# Exploring antibody mutations against a CopG family regulator

The target is a bacterial CopG family transcriptional regulator.

Target sequence: MSKHEEIHEAAQRVEVPLSDYMVRLFAEELPFVDSMSRGRIYELLREHKAAGKPEITSQEELPAEIRELMDL

Starting antibody Fv, numbered sequentially along each chain: VH: EVKLVESGGDLVKPGGSLKLSCAASGFTFGDYIMSWVRQTPDKRLEWVATIKRDSSKTYYPDSVKGRFTISRDNAKNTLYLQIDSLKSEDTAIYFCARHSRSGGSLYWGQGTSVTVSS VL: DIVMTQSPATLSVTPGDRVSLSCRASQTIGRSLHWYQQKSHESPRLLIKFASTLESGIPSRFSGSGSGSDFTLSINSVEPEDVGVYYCQNGYEVPFTFGGGTKLEIK

This is the structural model for those sequences.
């Protein structure tokens, strides 16, 4: 089973600039994040990709706002 | 072998308190989000608490918020549930549960029985 | 809260039968649906995660399908050891909610 098939549905709808490790972390954490915050997280991930920034491979690489919204 | 062994269940009167424990072994306890889930006598399952790996955040359904307190001691590989102001509705088997690292799904312990009766 | 509704409440079957158990969520949960088996006097055991991914050690006669709000657990040839109660779980968001269960029994 692909690691991407285990991520949260909303994250799967947005092509995400996340490593396999981070996809698993998001799948674990997103059930605890309210729907408005999830929407904002997806916006920020989309902006990250659109800006051509490198794939996020660790918690330390997460944009600060995403870390705050996920309580990481 | 992954093991979760709960203890501390008892017969108590309404308004009483209990502290449940869950001894974890066979995995790196501090790497996992942990929960308590209860099964009432009618066999229904109800999630009642979750704690993040470092205890930075806890979550409860409205039915138990303010009365239940989840905690963990990662040095002792132990999860706890303090249950205060017990009601007859709290009668259940209480399971310690480990979250999967991919999210959402649970590995269950053996359970410990709590009966609230006057 | 996401309400999980299982049907039927009880299935009485003969060994070898193919059976399907239904689970419906009150709102879309994508594929964040997990299935558990609970045998008499035991704790629940994870069977299927994310609607269709079979957990390690679970016999291949078990399978899951669906996405969104309608999900099915299938057993393609029921064995006597499959007697028990089957629960679906919303894993999409807290509160994590469970269906009321489907009791599988042998005639």
């Amino acid at each position: 089973m692909s690691k991407h098939e285990e991520i949260h549905e909303a994250a799967q709808r947005v092509e995400v600039p996340l490593s396999d490790y981070m996809v698993r972390l998001f799948a674990e954490e997103l059930p605890f994040v309210d729907s408005m915050s999830r929407g904002r997280i997806y916006e920020l991930l989309r902006e990250h990709k659109a800006a051509g920034k490198p794939e996020i491979t660790s918690q330390e690489e997460l944009p600060a706002e995403i870390r705050e919204l996920m309580d990481l | 072998e992954v093991k979760l062994v709960e203890s501390g269940g008892d017969l108590v009167k309404p308004g009483g308190s209990l502290k449940l424990s869950c001894a974890a072994s066979g995995f790196t306890f501090g790497d996992y989000i942990m929960s308590w889930v209860r099964q009432t006598p009618d066999k229904r399952l109800e999630w009642v608490a979750t704690i993040k790996r470092d205890s930075s955040k806890t979550y409860y359904p409205d039915s138990v918020k303010g009365r239940f307190t989840i905690s963990r001691d990662n040095a002792k590989n132990t999860l706890y549930l303090q249950i205060d102001s017990l009601k007859s509705e709290d009668t259940a088997i209480y399971f310690c549960a480990r979250h999967s690292r991919s999210g959402g799904s649970l590995y269950w312990g053996q359970g410990t029985s709590v009966t609230v009766s006057s | 809260d996401i309400v999980m509704t299982q049907s039927p409440a009880t299935l009485s079957v003969t060994p070898g039968d193919r059976v399907s158990l239904s689970c419906r969520a009150s709102q879309t949960i994508g594929r964040s649906l997990h299935w558990y088996q609970q045998k008499s006097h035991e704790s629940p055991r994870l069977l299927i995660k994310f609607a269709s991914t079979l957990e390690s050690g679970i016999p291949s006669r078990f399978s899951g399908s669906g996405s969104g709000s309608d999900f099915t657990l299938s057993i393609n040839s029921v064995e006597p050891e499959d007697v028990g109660v089957y629960y679906c779980q919303n894993g999409y968001e807290v509160p994590f909610t469970f269906g009321g269960g489907t009791k599988l029994e042998i005639k």

All structures and binding outcomes described here are computed predictions, not measurements.

## Round 1

Good or bad for binding: heavy-chain glycine 103 to threonine?

Prediction: Neither good nor bad, so the starting design remains the template, the best design so far and the base for further mutations. Gly103, in CDR-H3, grazes target Ala27 and Glu28, while threonine grazes target Glu6. Trading one marginal contact for another appears to change little.

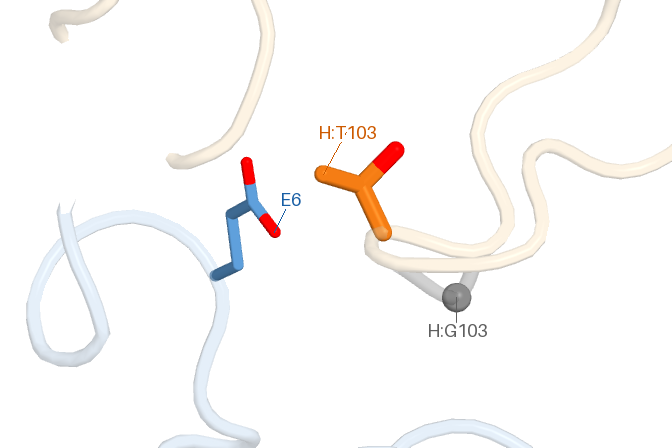
Heavy-chain glycine 103 to threonine near target Glu6, with the old binder laid onto the new pose, the old residue gray, the new orange and the target blue. In every panel, a dashed line is a polar contact in that particular model; the description keeps to bonds found in a majority of the models.

## Round 2

With light-chain glutamate 93 changed to leucine, does the antibody still hold onto the target as well as before?

Prediction: Yes, and its modelled hold is even better. This variant becomes the template. Glu93, in CDR-L3, forms a salt bridge with target Arg38, whereas leucine only brushes target Pro31, Val33, Asp34, Ser35 and Arg38. Giving up a salt bridge may pay here because an uncharged residue better suits a partly nonpolar patch that also contains the acidic Asp34.

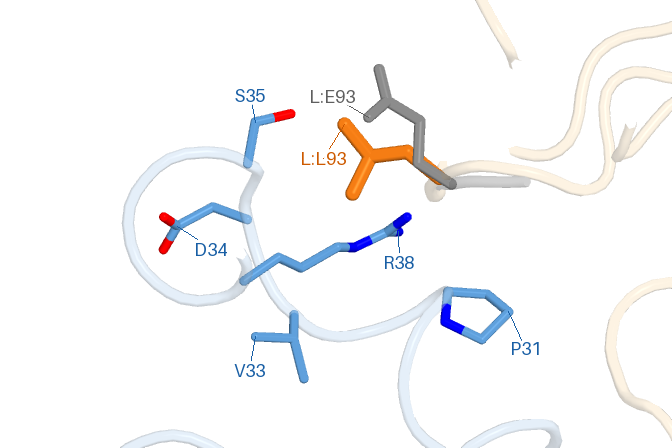
Light-chain glutamate 93 to leucine, with target Pro31, Val33, Asp34, Ser35 and Arg38.

## Round 3

Were the heavy chain to carry serine 100 to glutamine and serine 102 to glycine, how would the antibody fare relative to the template?

Prediction: Likely better, and both CDR-H3 mutations carry forward. Position 100 skims target Glu28 before and after. Ser102 lightly touches target Glu6 and Ala27, while Gly102 hydrogen-bonds through its backbone to target Glu28. Heavy-chain Lys52 also gains a hydrogen bond to the backbone of target Asp71. Glycine's flexibility may help the loop settle, though neither mutation is tested alone.

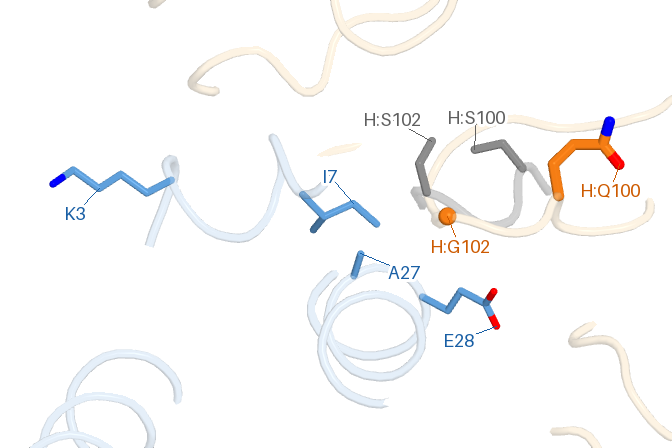
Heavy-chain serine 100 to glutamine and serine 102 to glycine, with target Lys3, Ile7, Ala27 and Glu28.

## Round 4

How would binding shift if the antibody took on heavy-chain glycine 102 to leucine and light-chain glycine 30 to aspartate?

Prediction: It would be expected to weaken, so the template stays. Leu102 packs against target Glu6 and Ile7 but lacks glycine's backbone bond to target Glu28. In CDR-L1, Asp30 forms a salt bridge with target Arg13 where glycine has no lasting contact, and light-chain Phe50 now rests on target Ala10. The lost bond may outweigh these additions, but either mutation could be responsible.

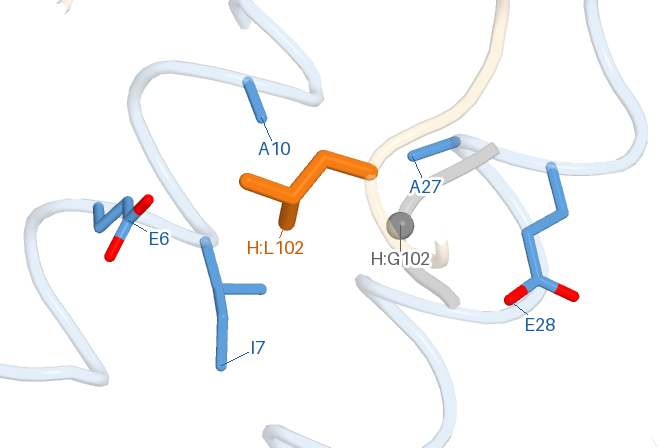
Heavy-chain glycine 102 to leucine, with target Glu6, Ile7, Ala10, Ala27 and Glu28.

## Round 5

Can a variant with heavy-chain arginine 53 to glycine and light-chain serine 32 to asparagine out-bind the template?

Prediction: No, its computed binding falls short, and it is set aside. Arg53, in CDR-H2, forms salt bridges with target Glu28 and Glu29, and glycine puts nothing steady in their place. In CDR-L1, Asn32 grazes target Glu9 and Ala10 where serine has no regular partner, and light-chain Arg31 gains packing against target Glu9. Losing a positive charge beside two acidic residues is the likelier cause, though the mutations are not separated.

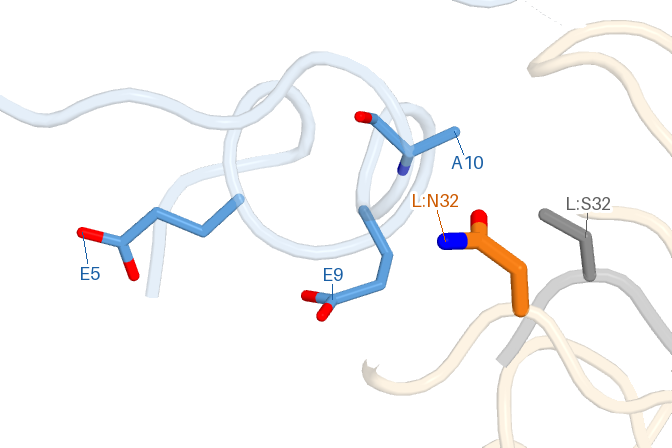
Light-chain serine 32 to asparagine, with target Glu5, Glu9 and Ala10.

## Round 6

Good or bad for binding: light-chain tyrosine 92 to alanine together with light-chain phenylalanine 96 to valine?

Prediction: Bad, by a large predicted margin, and neither is kept. In the template's CDR-L3, Tyr92 lies against target Arg38 and hydrogen-bonds to it through its backbone, while Phe96 packs against target Pro31 and Phe32. The variant cannot be placed reliably on the target, so its contacts are unknown. Removing both aromatic rings plausibly strips away too much packing surface.

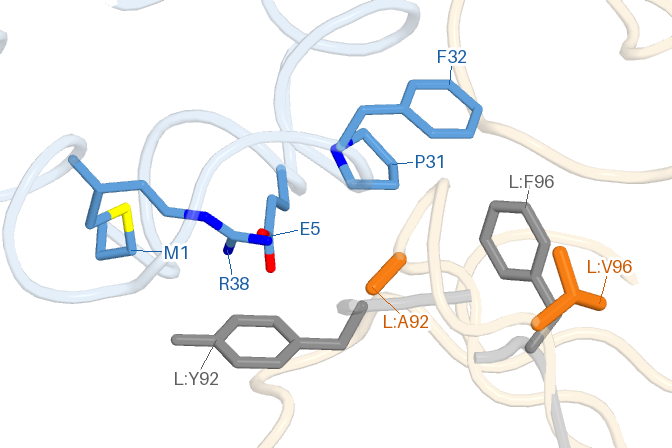
Light-chain tyrosine 92 to alanine and phenylalanine 96 to valine, laid onto the earlier design's pose, with target Pro31, Phe32 and Arg38.

## Round 7

With heavy-chain glycine 102 changed to lysine, does the antibody hold on as well as before?

Prediction: No, it is predicted to hold on far less well, and the template stands. The backbone bond to target Glu28 disappears, and lysine only just reaches target Lys3, a like charge. A new hydrogen bond from light-chain Tyr92 to target Arg38 does not compensate. Leucine loses the same Glu28 bond, suggesting that a side chain here disturbs the loop shape that glycine allows.

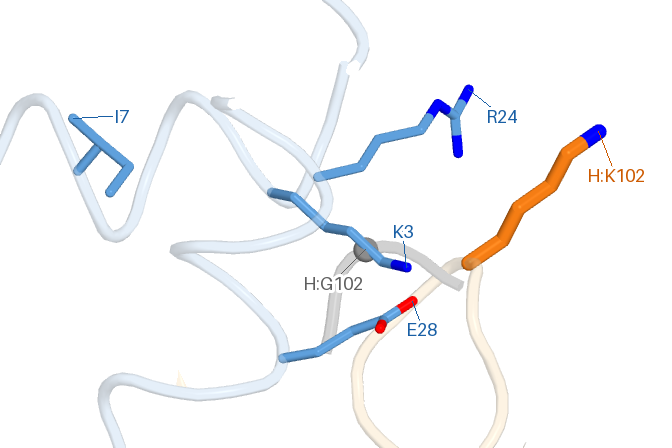
Heavy-chain glycine 102 to lysine, with target Lys3, Ile7, Arg24 and Glu28.

## Round 8

Were the antibody to carry light-chain leucine 93 to phenylalanine, how would it fare against the target?

Prediction: Likely on par with the template, which keeps leucine. The ring packs against target Pro31, Val33 and Asp34, which leucine merely brushes, and light-chain Tyr92 gains a hydrogen bond to target Arg38. The fuller contact brings no clear benefit, so shedding glutamate's charge may matter more than the choice of nonpolar replacement.

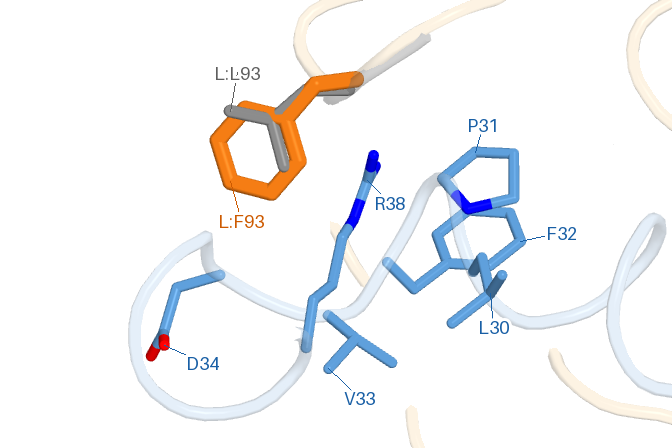
Light-chain leucine 93 to phenylalanine, with target Pro31, Val33, Asp34 and Arg38.

## Round 9

How would binding shift with heavy-chain lysine 52 to tryptophan?

Prediction: Modelled binding weakens greatly, so lysine stays. From CDR-H2, Lys52 forms a salt bridge with target Glu29 and hydrogen bonds to the backbones of target Met70 and Asp71. Tryptophan instead lies against target Glu29 and Phe32, while light-chain Arg31 picks up packing with target Glu9. A bulky neutral ring apparently cannot replace a charged amino group that serves several oxygen atoms at once.

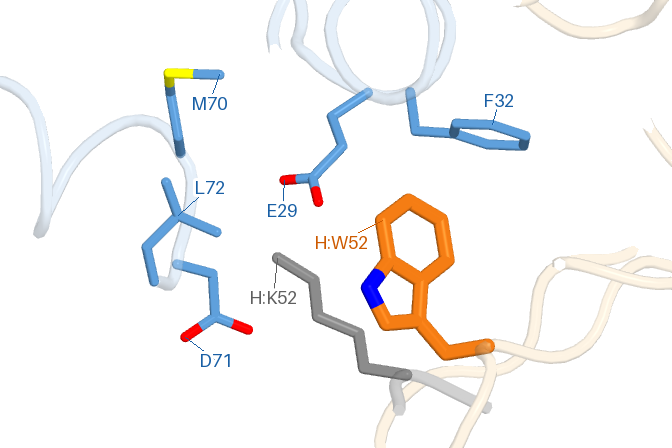
Heavy-chain lysine 52 to tryptophan, with target Glu29, Phe32, Met70, Asp71 and Leu72.

## Round 10

Can a variant with light-chain glycine 30 to isoleucine and light-chain valine 94 to phenylalanine out-bind the template?

Prediction: No, it is predicted to fall short, and both mutations are dropped. Ile30 grazes target Arg13, where glycine has no consistent contact. In CDR-L3, Phe94 keeps valine's backbone-to-backbone hydrogen bond with target Pro31 and its packing against target Phe32. The contacts do not explain the decline.

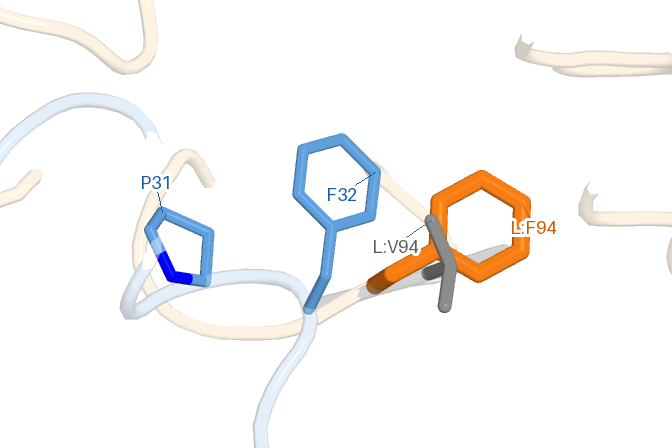
Light-chain valine 94 to phenylalanine, with target Pro31 and Phe32.

## Round 11

Good or bad for binding: heavy-chain tyrosine 59 to arginine plus heavy-chain glycine 102 to methionine?

Prediction: Bad, with a large computed loss, so the template is unchanged. In CDR-H2, Tyr59 packs against target Phe32, whereas arginine hydrogen-bonds to that residue's backbone. Met102 loses the backbone bond to target Glu28 and only skims target Arg24 and Ala27, although heavy-chain Ile33 gains packing against Glu28. The lost aromatic contact and the lost hydrogen bond could both contribute.

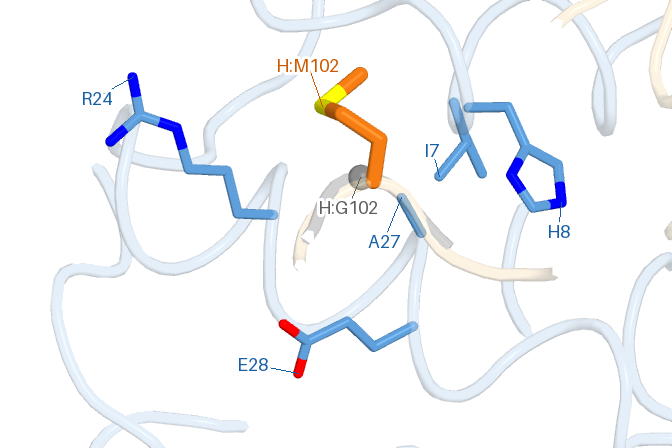
Heavy-chain glycine 102 to methionine, with target Ile7, His8, Arg24, Ala27 and Glu28.

## Round 12

With light-chain arginine 31 to lysine and light-chain phenylalanine 96 to leucine, does the antibody hold on as well as before?

Prediction: Yes, its expected hold is about the same, and the template is retained. In CDR-L1, Lys31 brushes target Glu6, where arginine has no steady partner. Leu96 keeps only a faint touch on target Pro31, in place of phenylalanine's packing against Pro31 and Phe32. The ring thus seems dispensable, unless lysine offsets its loss.

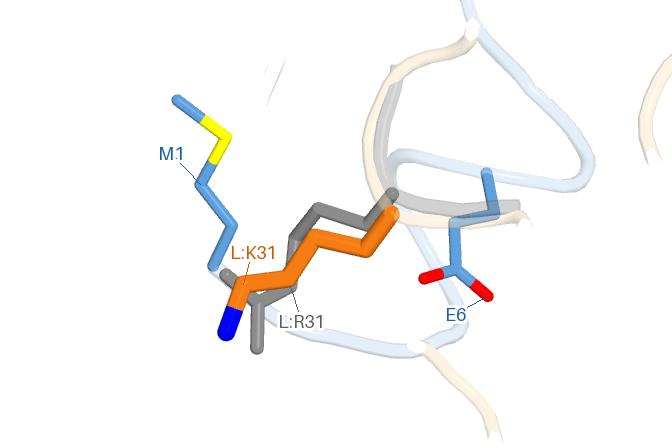
Light-chain arginine 31 to lysine, with target Met1 and Glu6.

## Round 13

Were the antibody to carry heavy-chain glycine 103 to arginine, how would it compare with the template?

Prediction: Likely worse, so the mutation is not adopted. Arginine grazes target Glu6 and Glu28, where glycine grazes Ala27 and Glu28, and nearby heavy-chain Arg101 loses its salt bridge with target Glu28. A second long, positive side chain may displace the first without taking over its role.

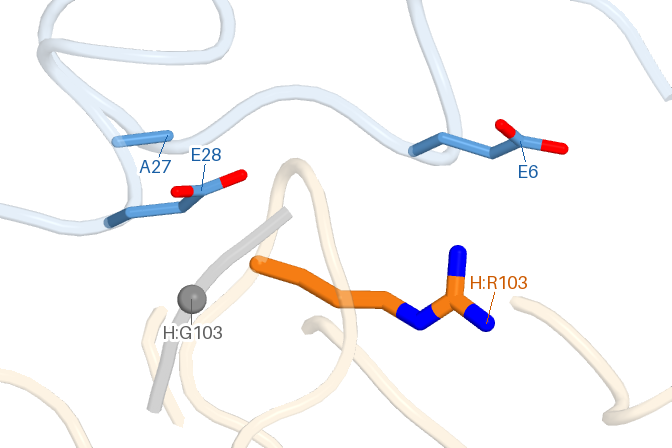
Heavy-chain glycine 103 to arginine, with target Glu6, Ala27 and Glu28.

## Round 14

How would binding shift if the heavy chain took on glycine 103 to threonine and glycine 104 to serine?

Prediction: It would be expected to strengthen, and this variant becomes the template. Thr103 keeps glycine's light touch on target Ala27 and Glu28. Ser104 brushes target Ala27 and Pro31, where glycine has no stable contact, and heavy-chain Ile33 gains packing against target Glu28. Replacing two glycines may steady CDR-H3. Threonine alone makes no clear difference in round 1, which hints at serine or the combination, but that comparison uses an earlier template.

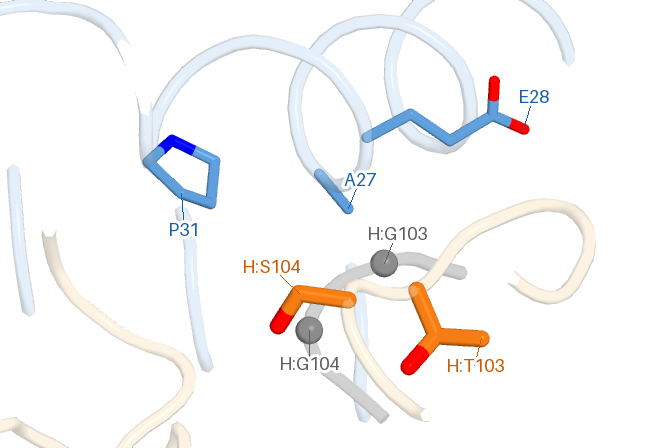
Heavy-chain glycine 103 to threonine and glycine 104 to serine, with target Ala27, Glu28 and Pro31.

## Round 15

Can the heavy-chain arginine 53 to leucine variant out-bind the template?

Prediction: No, its modelled binding falls short, and arginine stays. Leucine makes no lasting contact, so the salt bridges with target Glu28 and Glu29 vanish. Heavy-chain Ile33 also loses its packing against Glu28, and heavy-chain Lys52 loses its bond to the target Met70 backbone while gaining packing against target Phe32. With round 5, this suggests that the position needs arginine's charge and reach.

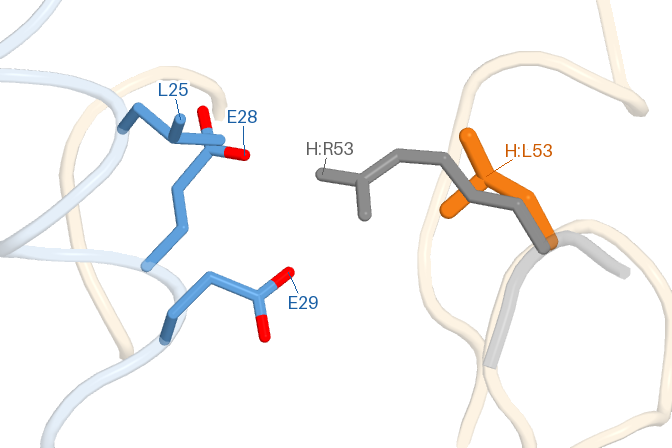
Heavy-chain arginine 53 to leucine, with target Leu25, Glu28 and Glu29.

## Which design comes out best?

The round 14 design does, with predicted binding far better than at the start and a confidently modelled interface. It carries light-chain Leu93 and heavy-chain Gln100, Gly102, Thr103 and Ser104.

Final sequence: VH: EVKLVESGGDLVKPGGSLKLSCAASGFTFGDYIMSWVRQTPDKRLEWVATIKRDSSKTYYPDSVKGRFTISRDNAKNTLYLQIDSLKSEDTAIYFCARHQRGTSSLYWGQGTSVTVSS VL: DIVMTQSPATLSVTPGDRVSLSCRASQTIGRSLHWYQQKSHESPRLLIKFASTLESGIPSRFSGSGSGSDFTLSINSVEPEDVGVYYCQNGYLVPFTFGGGTKLEIK

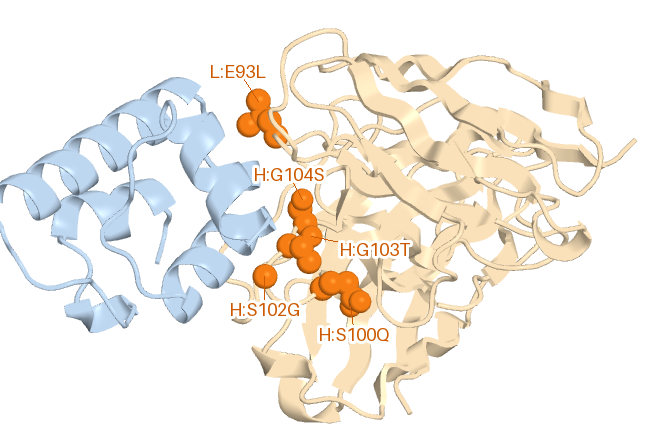
The whole final complex, with the target pale blue, the binder pale orange and the side chains that differ from the start as orange spheres.

## What does this target want from a binder?

The predictions favor well-placed positive side chains facing target Glu28 and Glu29, supplied by heavy-chain Lys52, Arg53 and Arg101. They also favor glycine at heavy-chain 102, whose backbone bonds to Glu28, followed by the small polar pair Thr103 and Ser104.

Around target Phe32, the favored design packs heavy-chain Ile33, Thr50 and Tyr59 and light-chain Val94 and Phe96 into a largely nonpolar surface, with the last two also engaging target Pro31. Leucine appears tolerable at light-chain 96. Light-chain Tyr92 holds target Arg38, and light-chain 93 does better with leucine or phenylalanine than with glutamate.

The predictions argue against replacing the positive residues at heavy-chain 52 and 53 with hydrophobic ones, putting a long side chain at heavy-chain 102, adding arginine at heavy-chain 103, or shrinking light-chain Tyr92 and Phe96 together. They favor preserving the contacts around target Glu28, Glu29 and Phe32 over collecting new ones elsewhere.